# Design review: a minibinder for an Echinicola DUF6265 family protein

The target, a DUF6265 family protein from Echinicola (possibly a single domain): MMKNTLLSILFILVSLFYSQAQEVILQEKGFEAAGAEIADLSWMVGYWKGPGLNGECDELWMPAQDNSMIGVFRYSEKGKLIFTEYMAIEEEKRKINLKVKHFSANFSPWEEKDHWVNFPLIKIEGQTAYFNGLTIQRSGDKMTIKLVMEHNGAYSVTTFEYDRFEL

The starting design, a 69-residue minibinder: EKKYDSSRNVALYGRLMQAFLEKLAALRAGSDDDDDDDDEELEEAFEEMREMMQKFQKEIEEEEEEEEE

The site spans target strands and their adjoining loops. Binder helix 1 lays Y13, M17 and F20 across a largely hydrophobic surface that includes target I82, F83, F119 and M149, while helix 2 covers the loop around target W110. Target E77, K80 and E150 form salt bridges with the binder.

All structures are predicted, and the effect of each edit is inferred from a computed score for the interface rather than measured.

## 1. L12R/Q54N/Q57F

L12R/Q54N/Q57F is superior to the starting design by the score. Binder Q57 touches only target H115, whereas F57 also lies against E111 and W116. The shorter N54 gives up a hydrogen bond to target E112, and position 12 has no lasting contact either way. The ring's broader packing is the likeliest benefit, though it is not tested alone. All three edits enter the working design.

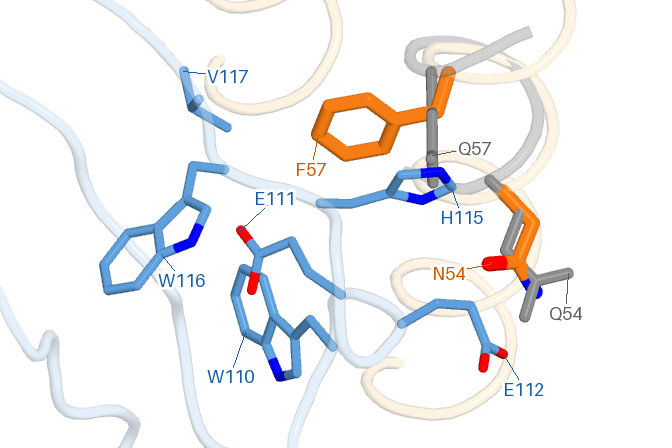
Q57F and Q54N near target E111, E112, H115 and W116, with old side chains gray, new ones orange and target residues blue. Here and below, any dashes link polar atoms that lie close in one sampled model; the discussion ignores those that don't recur across predictions.

## 2. Y13S/R15H/F46L

With Y13S/R15H/F46L, the modelled interaction gets much weaker and the binder cannot be placed reliably. In the working design, Y13 hydrogen-bonds to target H102 and rests on V117, F119 and L147, a surface that serine is probably too small to cover. The R15 salt bridge to target E150 and the F46 ring beside target W110 are edited too, so the cause is unresolved.

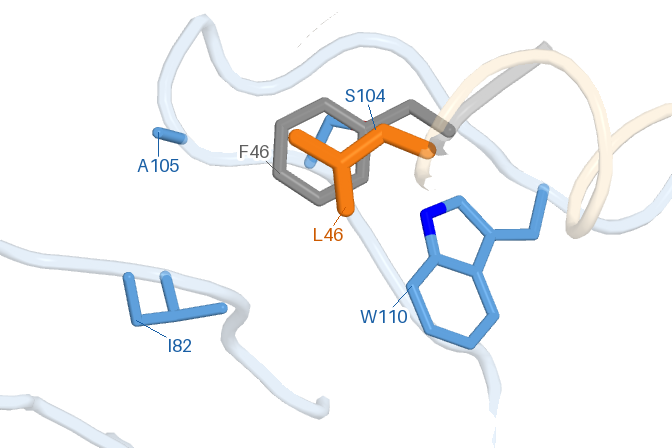
F46L beside target I82, S104, A105 and W110.

## 3. Y4H/A11H/E22L/F57D

By the score, Y4H/A11H/E22L/F57D is far inferior. D57 hydrogen-bonds to target H115 but loses the packing against E111 and W116, and its charge may suit this acidic loop poorly. L22 forfeits the hydrogen bond to target H151. H11 adds one to target Y155, which does not rescue the variant, and position 4 stays unengaged.

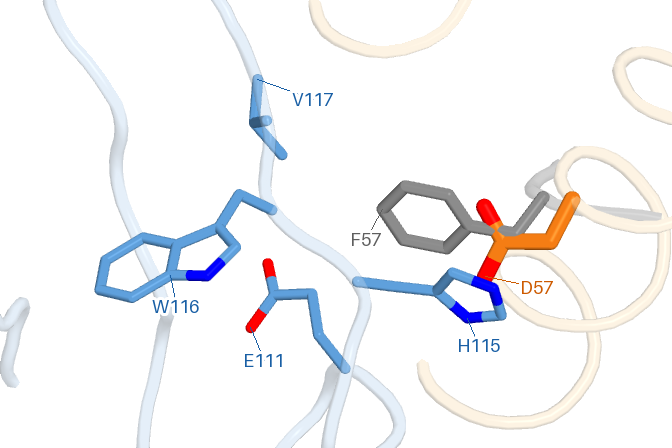
F57D with target E111, H115, W116 and V117.

## 4. K3T/M17Y/R28W

K3T/M17Y/R28W greatly weakens the modelled interaction. Y17 keeps methionine's partners, target F83 and M149, adds L53 and L147, and hydrogen-bonds to E85. W28 replaces the salt bridge to target E77 with a hydrogen bond and loses the bond to the backbone of target N54. Position 3 has no partner. The lost charge pair, or a rigid polar ring in a hydrophobic patch, may outweigh the added contacts.

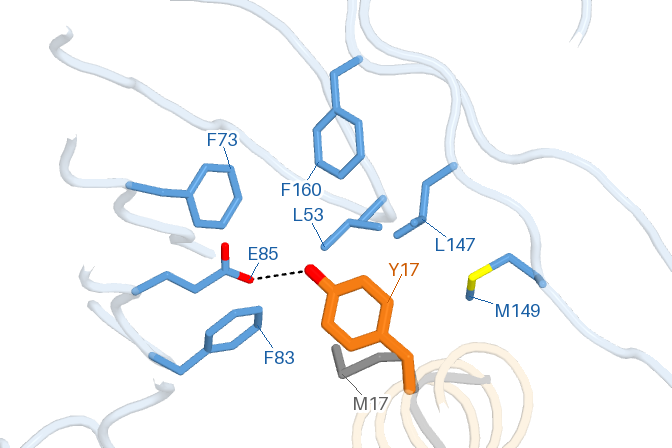
M17Y among target L53, F83, E85, L147 and M149.

## 5. S6N/G14Y/M49W

The variant S6N/G14Y/M49W is far inferior by the score. Binder G14 only grazes target V148, M149 and E150, while Y14 reaches H102, V117 and F119, the usual partners of binder Y13. The binder shifts, taking Y13 off target F119 and breaking the salt bridge from R15 to target E150, which suggests there is little room at position 14. N6 also leaves target P120, while W49 stays on target W110.

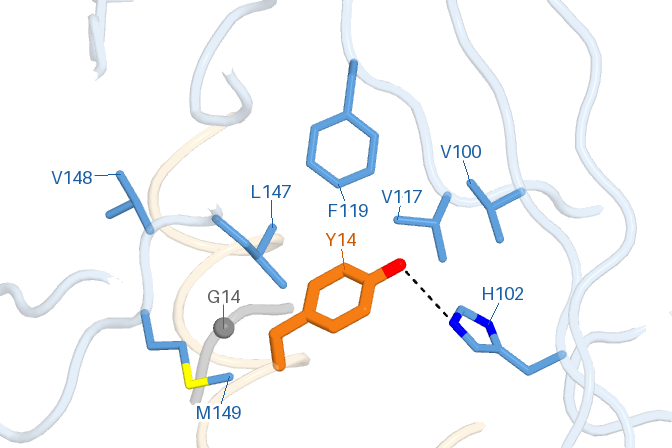
G14Y near target H102, V117, F119, L147 and M149.

## 6. K2D/E22P/R28A/L42I

The modelled interaction is much weaker with K2D/E22P/R28A/L42I, and no dependable arrangement of the complex emerges. The edits remove the side chains that bond to target H151 and E77. Proline, which lacks a backbone NH, may also disrupt helix 1. Binder K2 and L42 have little or no contact beforehand, making them less likely causes.

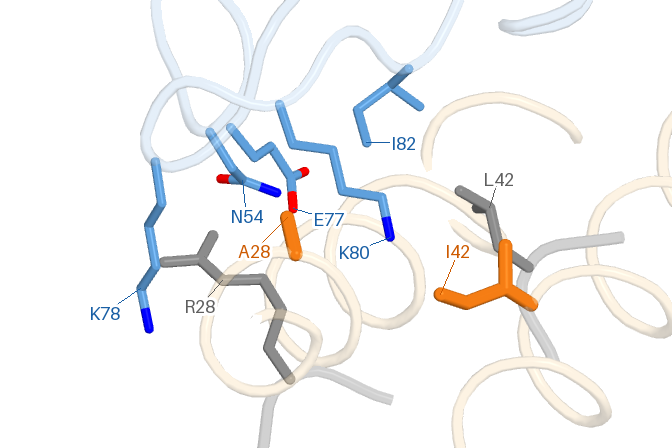
R28A and L42I laid onto the working design's pose, near target N54, E77, K80 and I82.

## 7. E1Q/D36P/F46L

E1Q/D36P/F46L strengthens the modelled interaction. L46 keeps target S104 and W110 but lets go of I82 and A105, and positions 1 and 36 make no consistent contact. The contacts do not explain the gain, although proline might stiffen the loop between the helices. These edits are carried forward, and F46L now looks an unlikely sole cause of the loss in variant 2.

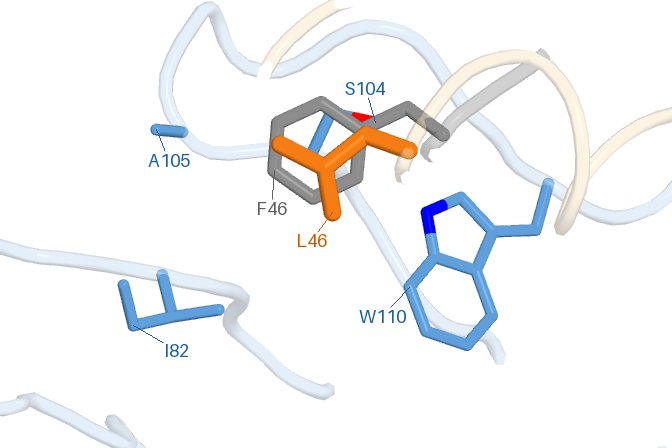
F46L against target S104 and W110, with I82 and A105 nearby.

## 8. S7T/R15K/L21F

S7T/R15K/L21F leaves the score about level. T7 preserves serine's hydrogen bonds to target N132 and the Q27 backbone, and adds contact with target L26. F21 extends from target L53 to F83 and M149, while K15 stays against target E150 without the salt bridge. Binder M17 moves off target F83, so gains and losses may cancel. The working design is unchanged.

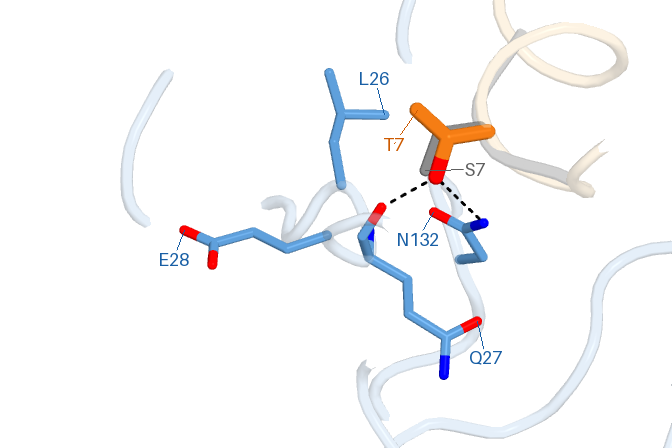
S7T beside target L26, Q27 and N132.

## 9. A11L/R15K/D37L/E66A

With A11L/R15K/D37L/E66A, the modelled interaction gets stronger. Where A11 touches target Y155, the larger L11 reaches the hydrophobic pair L26 and V148. K15 again lacks the salt bridge to target E150, L37 only brushes target E77 and K80, and position 66 makes no contact. The packing of L11 is a plausible cause, as is removing an acid near target E77. All four edits join the working design.

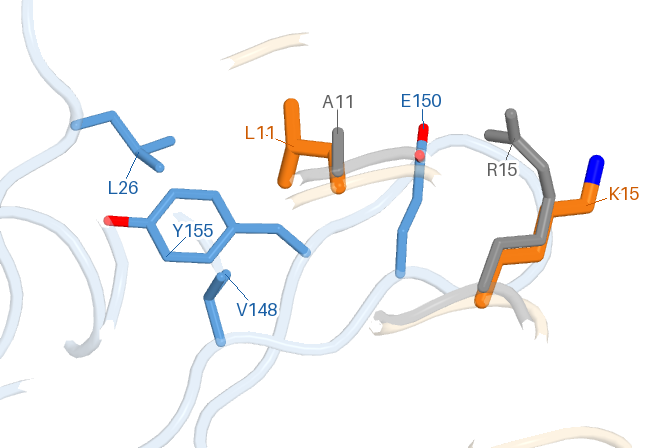
A11L and R15K with target L26, V148, E150 and Y155.

## 10. V10F/D39I/E61Q

V10F/D39I/E61Q is far inferior by the score, and the binder's placement becomes uncertain. V10 normally fits against target F119, N132 and G133, where phenylalanine may be too bulky. I39 cannot keep the salt bridge to target K80, and E61Q alters a hydrogen-bond partner of target H115. These effects cannot be separated here.

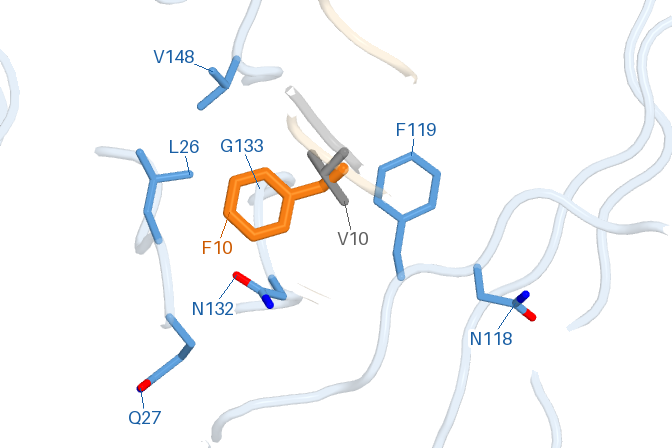
V10F near target F119, N132 and G133.

## 11. Y4M/D5E/E22D

Y4M/D5E/E22D makes little difference to the modelled interaction. M4 picks up target K29 and E5 meets target N118, while the shorter D22 no longer reaches target H151. Either that hydrogen bond matters little or the new contacts offset its loss. The edits are not kept.

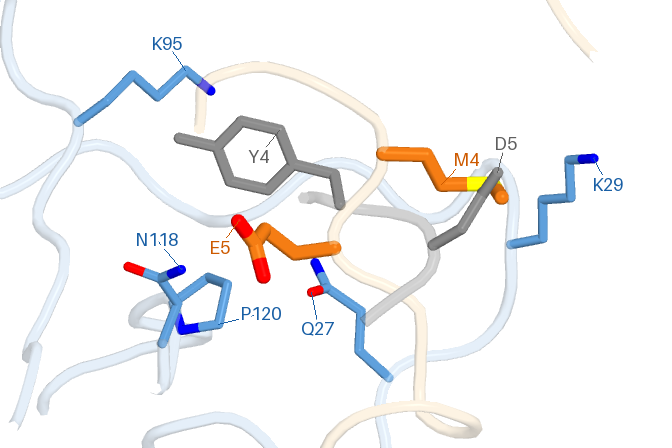
Y4M and D5E near target Q27, K29 and N118.

## 12. D5E/L46F/M53K

The score marks D5E/L46F/M53K as inferior. New salt bridges join E5 to target K29 and K53 to target E111, and F46 has the same partners as leucine, target S104 and W110. However, binder R50 comes off target W110, and binder S6 loses its hydrogen bond to target N132. Replacing methionine with a charge beside the tryptophan may cost more than a salt bridge returns.

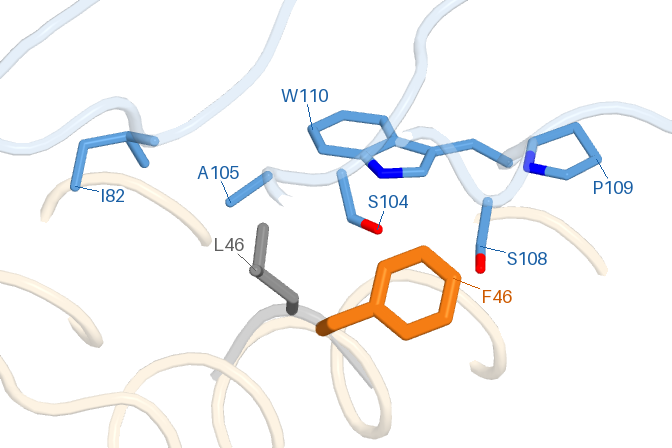
L46F with target I82, S104, P109 and W110.

## 13. K3Q/L46Y/F56L/E61Q

K3Q/L46Y/F56L/E61Q is comparable to the working design by the score and is set aside. Y46 retains target S104 and W110 and hydrogen-bonds to the backbone of I82 and A105. Q3 meets target Q27, L56 loses a marginal contact with target V117, and Q61 releases target H115. Position 46 appears tolerant of a ring, and E61Q seems unlikely to explain variant 10 by itself.

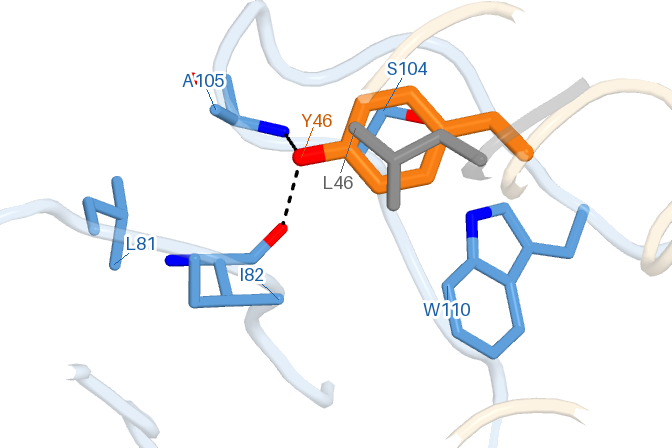
L46Y among target I82, S104, A105 and W110.

## 14. V10S/L42Q/F57N

The modelled interaction gets weaker with V10S/L42Q/F57N. S10 trades valine's packing for a hydrogen bond to the backbone of target N132. N57 holds target H115 but loses E111 and W116, as aspartate does in variant 3. Q42 keeps leucine's contacts and adds a bond to the backbone of target L81. The new polar bonds apparently do not repay the lost hydrophobic surface.

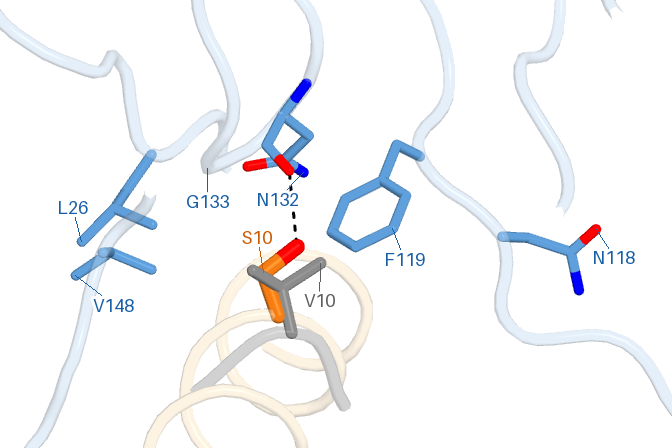
V10S beside target F119, N132 and G133.

## 15. Y13W/G14N/L37Y

Y13W/G14N/L37Y makes the modelled interaction far weaker. W13 still covers target H102, V117 and F119 but lacks tyrosine's hydrogen bond to H102. N14 presses on target L147, V148 and M149, and Y37 engages target E77, K80 and I82. Meanwhile, binder M17 and F20 lose target F83 and I82, respectively. As in variant 5, a side chain at position 14 may unseat helix 1, though the other edits could contribute.

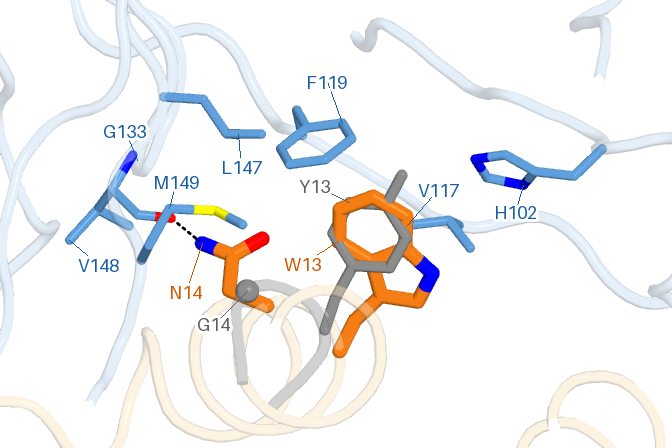
Y13W and G14N with target H102, V117, F119, V148 and M149.

## 16. S7T/K15R/A26E

The score is essentially unchanged by S7T/K15R/A26E. T7 again adds target L26 while keeping its hydrogen bonds. R15 rests on target E150 as lysine does, without restoring the salt bridge, and binder position 26 remains free of the target. These edits appear tolerated but are not adopted.

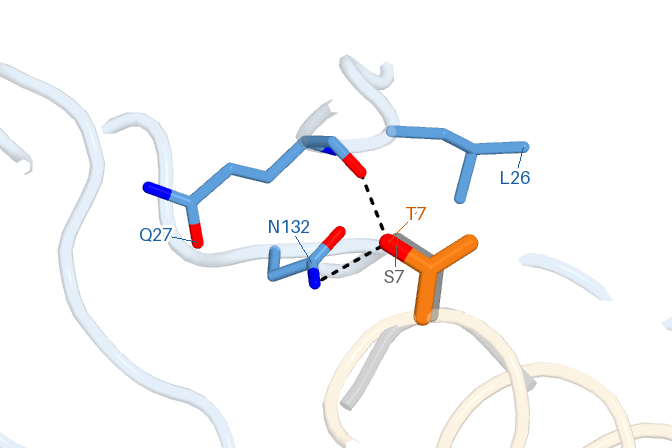
S7T with target L26, Q27 and N132.

## The final design

The best design is variant 9, which also carries the edits of variants 1 and 7 and is far superior to the start by the score. Its interface is predicted with confidence.

Its sequence: QKKYDSSRNVLRYGKLMQAFLEKLAALRAGSDDDDPLDDEELEEALEEMREMMNKFFKEIEEEEEAEEE

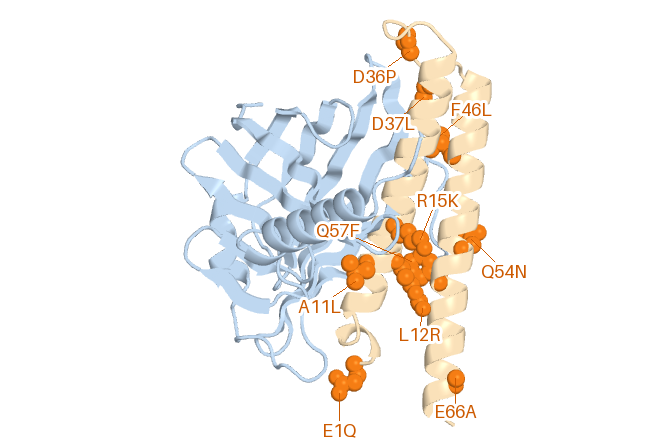
The final complex, with the target pale blue, the binder pale orange and side chains that differ from the start as orange spheres.

## What this target wants

Because every variant combines edits, preferences at single positions are inferences. On binder helix 1, the predictions favor a compact hydrophobic V10 against target F119 and G133, L11 on target L26 and V148, and Y13 both packing on and hydrogen-bonding to target H102. Glycine at 14 appears to let the helix sit close, with M17 and F20 covering target I82, F83 and M149. Position 7 accepts serine or threonine, and position 15 lysine or arginine.

On helix 2, the predictions favor L46, M49 and M53 around target W110, with tyrosine tolerated at 46, and an aromatic F57 against target E111, H115 and W116. They also favor keeping binder R28 and D39 paired with target E77 and K80.

They disfavor variants that add bulk at 10 or 14, put small polar residues at 10, 13 or 57, or introduce tyrosine at 17, lysine at 53 or proline within helix 1. Extra hydrogen bonds and salt bridges are a poor guide to predicted affinity here when they come at the expense of hydrophobic fit.